Researcher: The target is a bacterial DUF6935 domain-containing protein.

Target sequence: MELVFEKLPKNLQEMMELEYASLAKPEYAPALYLAAVKAYVEDKEAAYEMIRYLQGPREFTGMDKQFLKDRMCDKADYIVESYFKGSTVQNNYTPTLPYTVSLTENPYSYSVEGYVKLFLRSAGADSERPVVVRLKPSTGQWFLWEQSSVLMGIRIPVAKDPWA

Starting minibinder sequence: GEEEEEEEEEKKLQKEYAKKHKGKKDVRVFIVNGYVPVFFMQKGKFKSKFYKSLEAFKKAFAADDDDQ

The two are predicted to dock like this:
């Protein structure tokens, strides 16, 4: 499945203008998470608000903030860029516009009731990155349950590789 | 508990909002970590309103008339 962003939202207000912010489908929150982490590079507080919304009933904690700080320090926005269509290590994760996110399922994606495991494809990793969303049955919304792998194990782009 | 009270409040607000704004279809009102997004279809197009708190939502709702 593919989700297209004509423009990446940079804060919660802009995010709410997108149908994806309804969280009515399992793929919406994972795709919006990429936008939120990219927003973090320029405005940490805006990103916190976006992620807090995407996590819903799952509390966004000081440990979550520390994780973002650790993974996104020192020009690490390339991690997010690696997930957009057209990005490669060789082109320094320069995506083809409009920003397009690919998510996939496997035979086990729906095996746990109330949870869906989806996979984000990064040009910087040999394996797809799992993300789990959890259903709030009363509203039909899918909130982020486990997303830490998204920011892990992404190869640095050629321009930042001292051994390139 | 508190979760059940929020769910009842969301359903009540959703029903009241839809009743007051009959030109808005498929109205959904949520309370998420204090934020209140409202999603609807109007003339076949997706639309949204966003309130930073339940208080802000209720204030705007009380001030709304059917022309809006």
């Amino acid at each position: 499945m593919e989700l297209v962003f004509e423009k990446l939202p940079k804060n919660l207000q802009e995010m709410m203008e997108l149908e994806y912010a309804s969280l009515a489908k399992p793929e919406y929150a994972p795709a919006l998470y990429l936008a939120a982490v990219k927003a973090y590079v320029e405005d940490k507080e805006a990103a916190y608000e976006m992620i807090r919304y995407l996590q819903g009933p799952r509390e966004f904690t000081g440990m979550d903030k520390q994780f973002l700080k650790d993974r996104m320090c020192d020009k690490a926005d390339y991690i997010v860029e690696s997930y957009f269509k057209g990005s490669t290590v060789q082109n320094n994760y320069t995506p083809t516009l409009p920003y397009t996110v690919s998510l996939t399922e496997n035979p086990y994606s729906y095996s746990v009731e109330g949870y869906v495991k989806l996979f984000l494809r990064s040009a910087g990793a040999d394996s797809e990155r799992p993300v789990v969303v959890r259903l709030k049955p009363s509203t039909g919304q899918w909130f982020l349950w486990e997303q830490s792998s998204v920011l892990m194990g992404i190869r640095i782009p050629v321009a930042k590789d001292p051994w390139a | 508990g508190e979760e059940e009270e929020e769910e009842e409040e969301e359903k009540k607000l959703q029903k009241e909002y839809a009743k007051k704004h009959k030109g808005k279809k498929d109205v959904r009102v949520f309370i998420v970590n204090g934020y209140v997004p409202v999603f609807f279809m109007q003339k076949g197009k997706f639309k949204s309103k966003f309130y930073k708190s339940l208080e802000a939502f209720k204030k705007a709702f009380a001030a709304d008339d059917d022309d809006q």

Modeller: Every structure and every change in binding here is a computed prediction, with nothing measured.

Researcher: What does the first step, E7N/R28H/V32F/F46I, do to the binder?

Modeller: It makes a far poorer predicted binder, with no reliable placement on the target. In the starting design, Glu7 hydrogen-bonds to target Ser138, and Arg28 to the backbone of target Thr139. Val32, on the first strand, rests against target Tyr53 and Phe143, while Phe46 covers target Leu18 and Glu19. Phenylalanine may be too bulky for valine's place, though any of the mutations could contribute. The starting design remains the template, the one each step builds on.

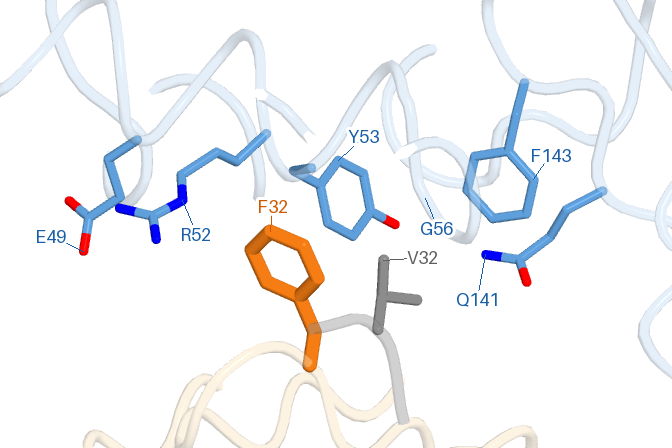
V32F beside target Tyr53 and Phe143, with the old side chain gray, the new one orange and target residues blue. Each close-up shows one of several predicted models, with close polar atoms joined by dashes; some don't hold up in repeat predictions, and the text doesn't count them.

Researcher: And F30Y/Y35L/F50R?

Modeller: That is a much poorer predicted binder, and its pose is uncertain. The template has an aromatic ring at each position: Phe30 meets target Thr139 and Gln141, Tyr35 meets target Leu12, and Phe50 spans target Leu12, Gln13 and Met16. A charged arginine plausibly suits that last, largely nonpolar patch badly.

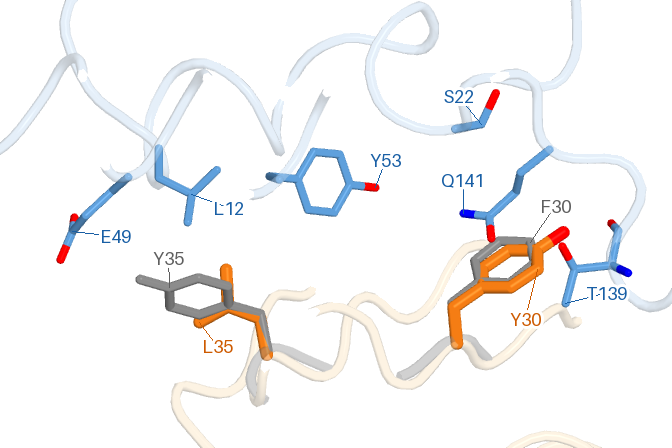
F30Y and Y35L overlaid on the template's pose, near target Thr139, Gln141 and Leu12.

Researcher: How does R28L/N33Q/Y35Q fare?

Modeller: As a far poorer predicted binder, without a dependable pose. Binder Asn33, in a loop, hydrogen-bonds to the backbone of target Arg52 and Gly56. Glutamine keeps the amide but adds a carbon, which may misalign it. The binder also gives up Arg28's hydrogen-bonding group and the Tyr35 ring, so the cause is unresolved.

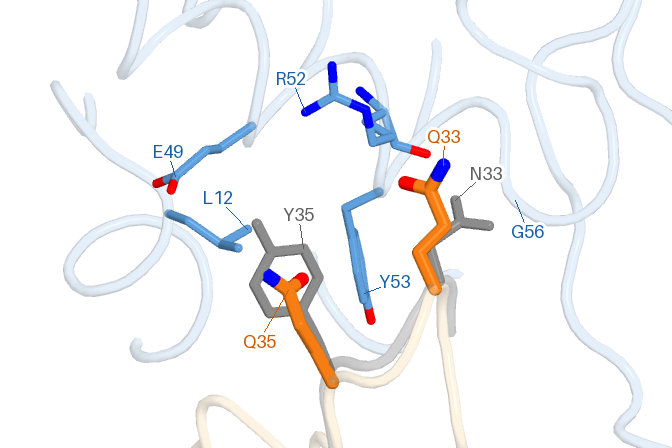
N33Q and Y35Q overlaid on the template's pose, with target Leu12, Arg52 and Gly56.

Researcher: What about R28H/F30S/N33V/F50Y?

Modeller: Again a much poorer predicted binder. Valine cannot make the side-chain hydrogen bonds of binder Asn33, and Tyr50 adds a hydroxyl to a ring that lay against target Leu12 and Met16. The binder residues facing target Thr139 change too. With no trustworthy structure for the variant, these effects cannot be separated.

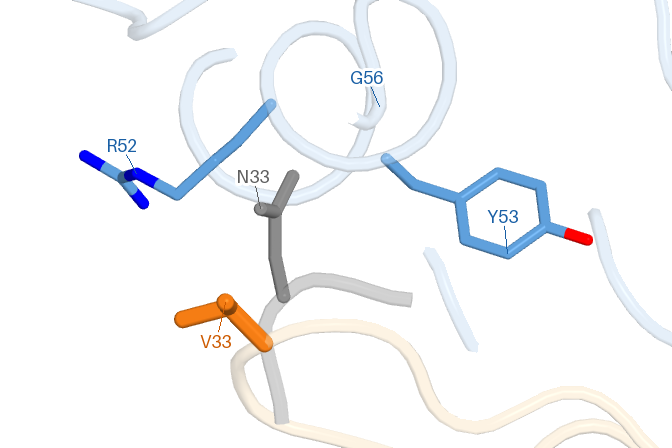
N33V superimposed on the template's pose, beside target Arg52, Tyr53 and Gly56.

Researcher: Next is G1D/V27M/P37L/F61H.

Modeller: The result is a far poorer predicted binder that finds no clear position. Of these binder residues, only Pro37 on the second strand has steady target contacts, with Met16 and Tyr53. Its compact ring may fit where leucine's longer branch does not. The other mutations could instead disturb the binder's own fold.

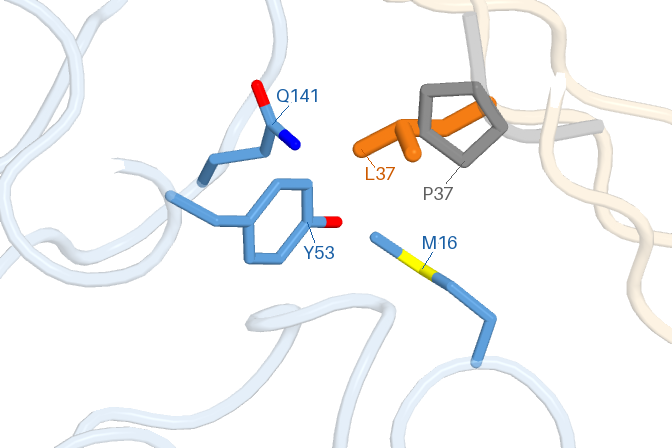
P37L placed in the template's pose, with target Met16, Tyr53 and Gln141.

Researcher: What comes of R28K/V32F/F39L?

Modeller: A markedly poorer predicted binder, whose docking is uncertain. Lysine keeps the charge of binder Arg28 but offers different hydrogen-bond geometry, and leucine replaces the flat Phe39 ring that lies over target Ala21 and Ser22. V32F recurs, which fits the idea of crowding at target Tyr53 and Phe143 without proving it.

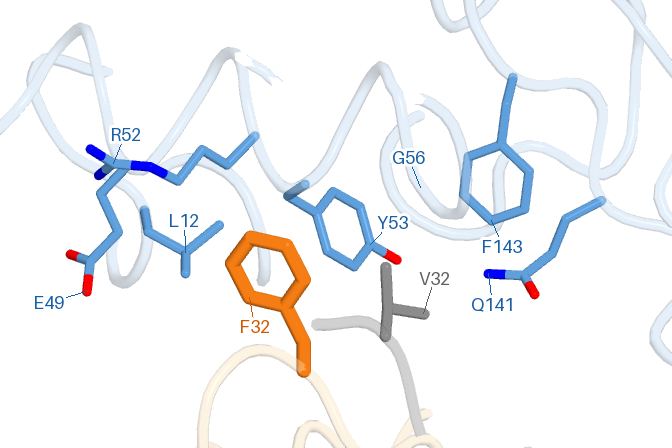
V32F among target Arg52, Tyr53, Gln141 and Phe143.

Researcher: And E7R/P37L/F39G/F46I?

Modeller: This too is a far poorer predicted binder with no settled pose. Binder Pro37, Phe39 and Phe46 together cover much of the target stretch from Met16 to Ser22. Glycine removes a side chain entirely and tends to destabilize strands, so that packing probably suffers. The binder's charge beside target Ser138 is also reversed.

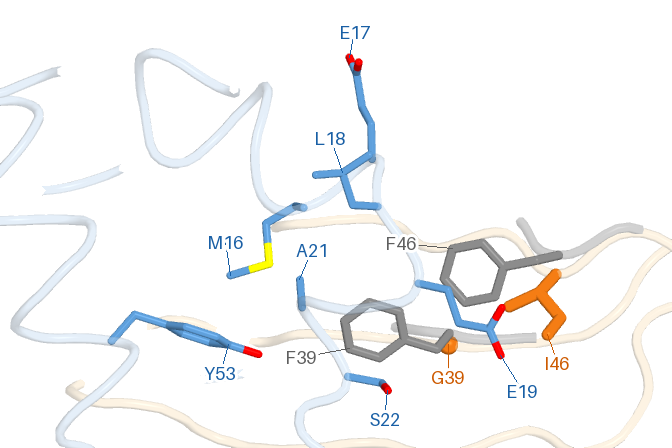
F46I and F39G overlaid on the template's pose, near target Leu18, Glu19, Ala21 and Ser22.

Researcher: How about E7R/E10V/R28E/Y35P?

Modeller: It is a much poorer predicted binder and cannot be placed reliably. Binder Glu7 and Arg28, which hydrogen-bond to the target's Ser138 and Thr139 loop, both switch charge, and Glu10, which grazes target Lys136, turns nonpolar. Pro35 removes the ring against target Leu12 and, lacking a backbone amide hydrogen, may distort the second strand. The template is still the starting design.

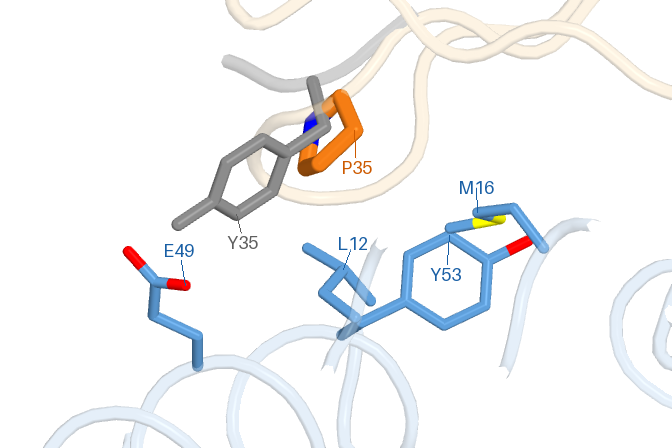
Y35P superimposed on the template's pose, with target Leu12, Met16 and Glu49.

Researcher: What happens with R28L/F30S/S53T?

Modeller: This is a better predicted binder, and it becomes the template. Two neighbors on the binder's first strand exchange roles. Leu28 gives up arginine's hydrogen bond to the target backbone and nestles against target Thr139 and Gln141, while Ser30 replaces phenylalanine's packing with a hydrogen bond to that same Gln141. Binder Thr53, in a loop, makes no lasting contact.

Elsewhere, binder Glu10 gains a salt bridge to target Lys136, and Tyr35 a hydrogen bond to target Glu49, although Pro37 loses target Met16 and Phe50 loses target Gln13. The smaller side chains may let the binder settle differently, but no single mutation can take the credit. R28L and F30S each appeared in an earlier losing combination, so a group's result is no verdict on each member.

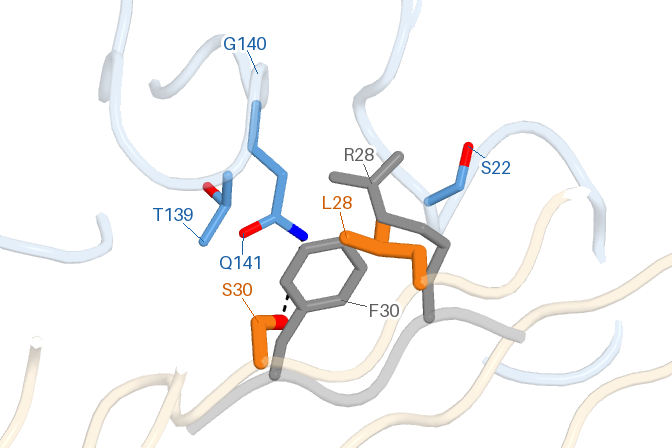
F30S and R28L beside target Thr139, Gly140 and Gln141.

Researcher: On that template, what does E10D/K11E/F50W give?

Modeller: A far poorer predicted binder, lacking a credible pose. Aspartate may be too short to keep binder Glu10's salt bridge with target Lys136, and tryptophan may be too broad for Phe50's place on target Leu12 and Met16. Binder Lys11, whose charge flips, only brushed target Ser138.

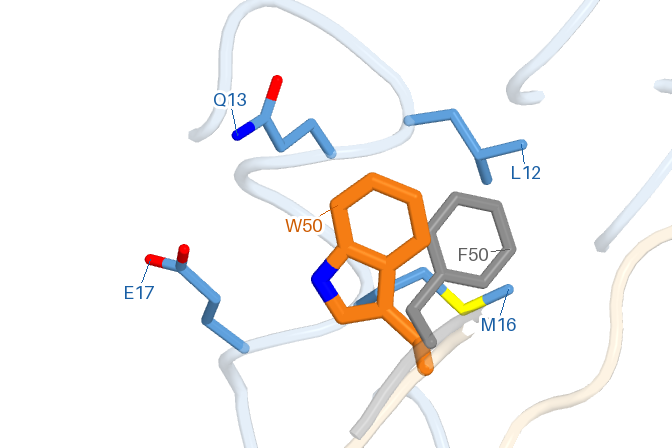
F50W with target Leu12, Gln13, Met16 and Glu17.

Researcher: And E10R/V32F/N33L/S48R?

Modeller: The variant is a much poorer predicted binder, and its placement is unclear. Binder Arg10 would put a positive charge beside target Lys136, Leu33 lacks the amide that held the target backbone, and Phe32 again adds bulk. On the third strand, the small Ser48 hydrogen-bonds to the backbone of target Met16, an arrangement that a long arginine is unlikely to reproduce.

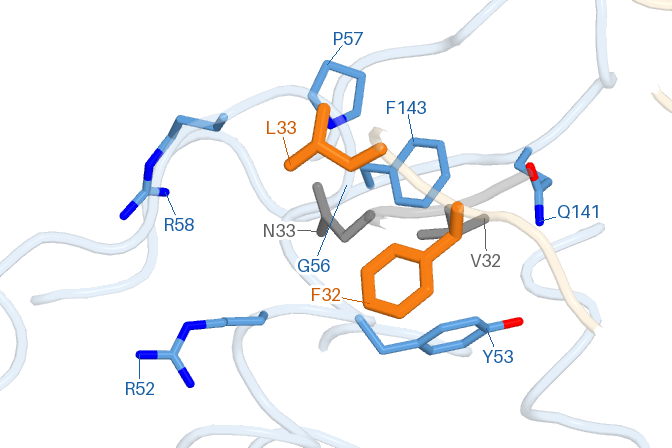
V32F and N33L near target Arg52, Tyr53, Gly56 and Phe143.

Researcher: What of E10D/N33S/F39Y?

Modeller: Those yield a far poorer predicted binder with no convincing pose. Binder Asp10 and Ser33 stay polar but are shorter, so they may fall short of target Lys136 and the target backbone at Arg52 and Gly56. Tyr39 adds a hydroxyl to the ring over target Ala21 and Ser22. Similar chemistry apparently does not guarantee a similar fit.

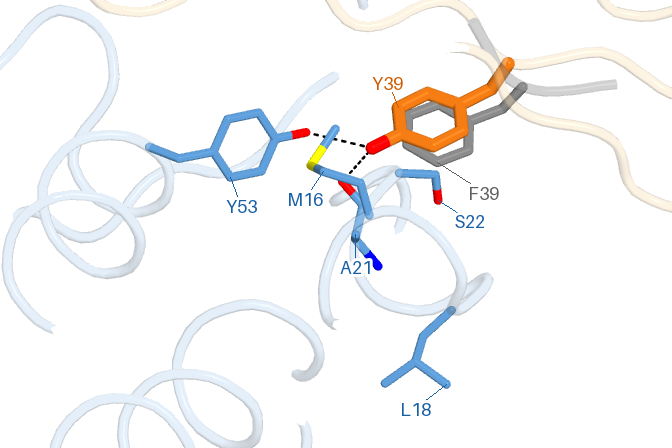
F39Y beside target Leu18, Ala21 and Ser22.

Researcher: How does E10S/K11R/Y35I compare?

Modeller: It is a far poorer predicted binder than the template. Binder Ser10 loses the salt bridge to target Lys136 and the contact with target Thr139. Ile35 only skims target Leu12 and has no hydroxyl for target Glu49. Binder Arg11 now leans on target Ser138, Pro37 and Phe39 pick up target Met16, and Phe50 regains target Gln13. That added packing seemingly cannot repay the lost polar interactions.

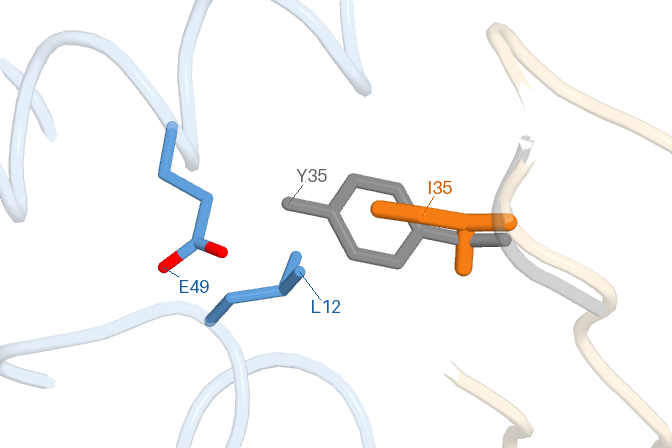
Y35I with target Leu12 and Glu49.

Researcher: What does K12R/G23K/K24R/M41R do?

Modeller: It produces a better predicted binder, and all four mutations pass into the template. Binder Met41, on the second strand, had no steady partner, whereas Arg41 forms a salt bridge with target Glu19. A long, positive side chain suits that acidic loop residue, making this the likeliest explanation. Binder Arg12 in the first helix and Lys23 and Arg24 in a loop make no consistent contact, but indirect contributions remain possible.

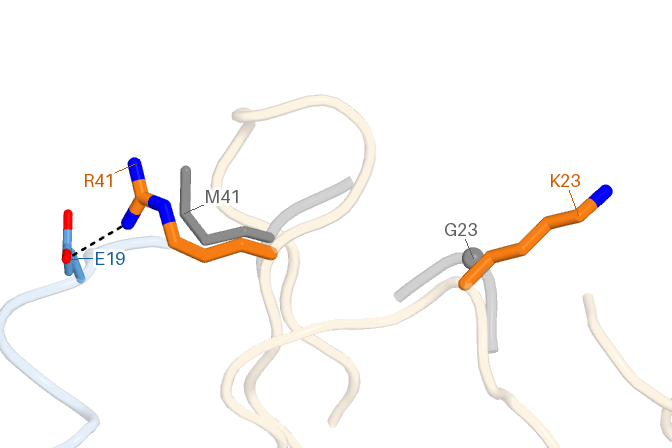
M41R and G23K, shown with target Glu19.

Researcher: Then E7M/R41L/F46Y/S48Q?

Modeller: A much poorer predicted binder results, with an unreliable pose. Binder Leu41 cannot form the salt bridge to target Glu19, though earlier templates dock without it, so more is probably involved. Gln48 may overshoot serine's hydrogen bond to the target Met16 backbone. The binder also alters Phe46, against target Leu18 and Glu19, and Glu7, against target Ser138.

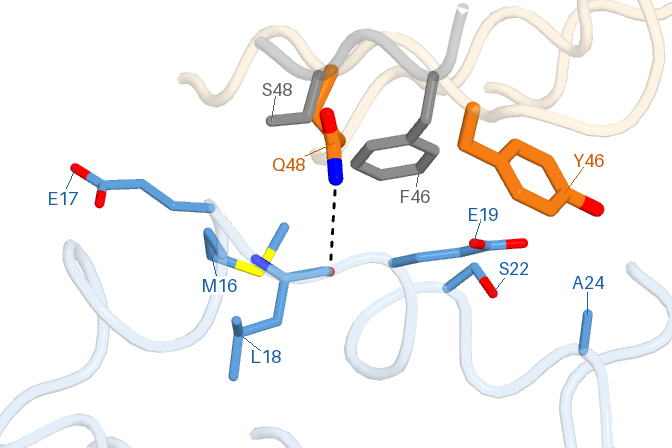
F46Y and S48Q near target Met16, Leu18 and Glu19.

Researcher: And E7Q/L28K/F50E?

Modeller: That makes a far poorer predicted binder, with no well-defined position. Binder Glu50 puts a charge where phenylalanine covered target Leu12 and Met16, and burying it there would probably be costly. Lys28 also brings a charge to leucine's place against target Gln141, while Gln7 removes one beside target Ser138.

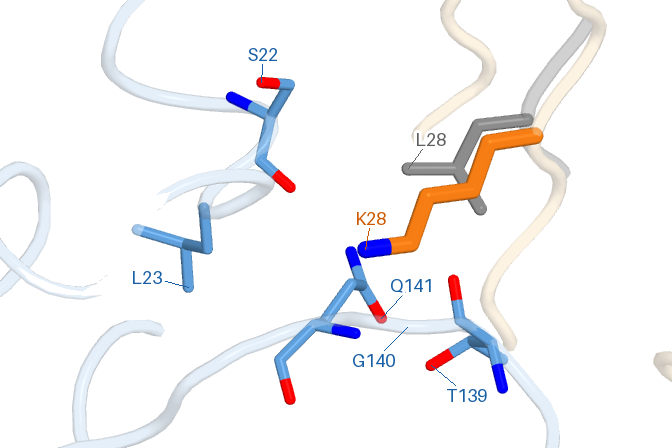
L28K overlaid on the template's pose, with target Thr139, Gly140 and Gln141.

Researcher: What about R12K/L28R/S30Y?

Modeller: It is about as good a predicted binder as the template, which stays unchanged. Binder Tyr30 trades serine's hydrogen bond for packing against target Thr139 and Gln141. Arg28 loses leucine's contact, and position 12 still has none. Binder Glu10 loses its salt bridge and Tyr35 its hydrogen bond, but Lys52 pairs with target Glu49, Pro37 regains target Met16, and Phe50 regains target Gln13. The gains and losses appear to balance.

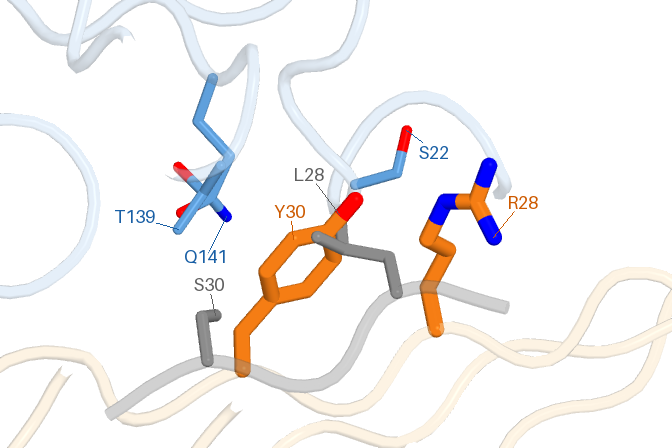
S30Y and L28R beside target Ser22, Thr139 and Gln141.

Researcher: How does E7Y/L28Y/F39H/F46S turn out?

Modeller: It is a much poorer predicted binder that cannot be docked with confidence. Binder Phe39 and Phe46 give way to more polar side chains, probably weakening the packing over target Leu18, Glu19, Ala21 and Ser22. The new tyrosines could also crowd target Ser138 and Gln141, where binder Glu7 and Leu28 rested.

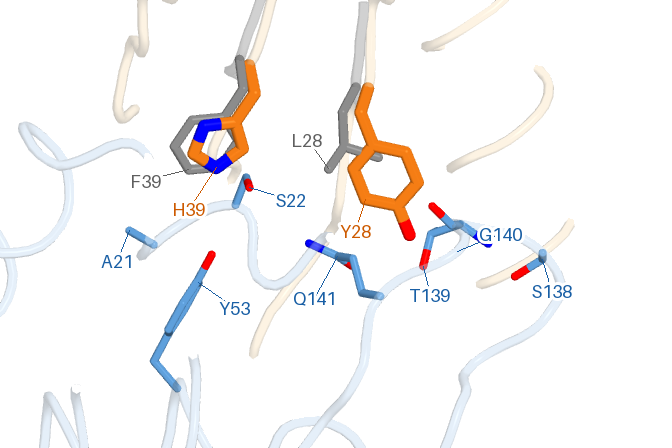
F39H and L28Y superimposed on the template's pose, near target Ala21, Ser22, Thr139 and Gln141.

Researcher: Which design is best overall?

Modeller: The one carrying K12R/G23K/K24R/R28L/F30S/M41R/S53T. It is a far better predicted binder than the start, and its interface is modelled with confidence.

Final sequence: GEEEEEEEEEKRLQKEYAKKHKKRKDVLVSIVNGYVPVFFRQKGKFKSKFYKTLEAFKKAFAADDDDQ

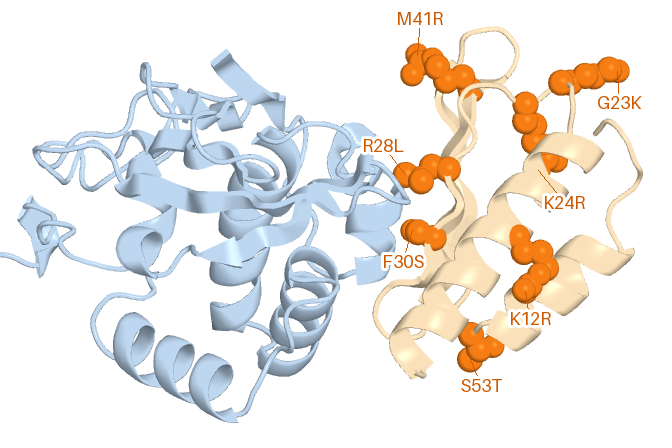
The whole final complex, with the target pale blue, the binder pale orange and side chains that differ from the start as orange spheres.

Researcher: So what does this target want from a binder?

Modeller: The predictions favor a sheet with a closely fitted nonpolar face. That means a compact Val32 against target Tyr53 and Phe143, Pro37 against the same tyrosine, and phenylalanines at binder positions 39, 46 and 50, covering the target's Ala21 and Ser22, Leu18 and Glu19, and Leu12 and Met16 respectively.

Around that face, they favor polar side chains of suitable reach. Binder Asn33 and Ser48 hydrogen-bond to the target backbone, and Tyr35 offers its ring to target Leu12 and its hydroxyl to target Glu49. Binder Glu10 and Arg41 pair with target Lys136 and Glu19. Near target Gln141 there is some freedom: binder Leu28 with Ser30 serves well, and a variant with Arg28 and Tyr30 does about equally.

They disfavor combinations that enlarge binder positions 32 or 37, replace Asn33, Tyr35 or Ser48, shorten or reverse the acid at 10, or alter those three phenylalanines. Because the mutations always come in groups, each preference at a single position remains an inference.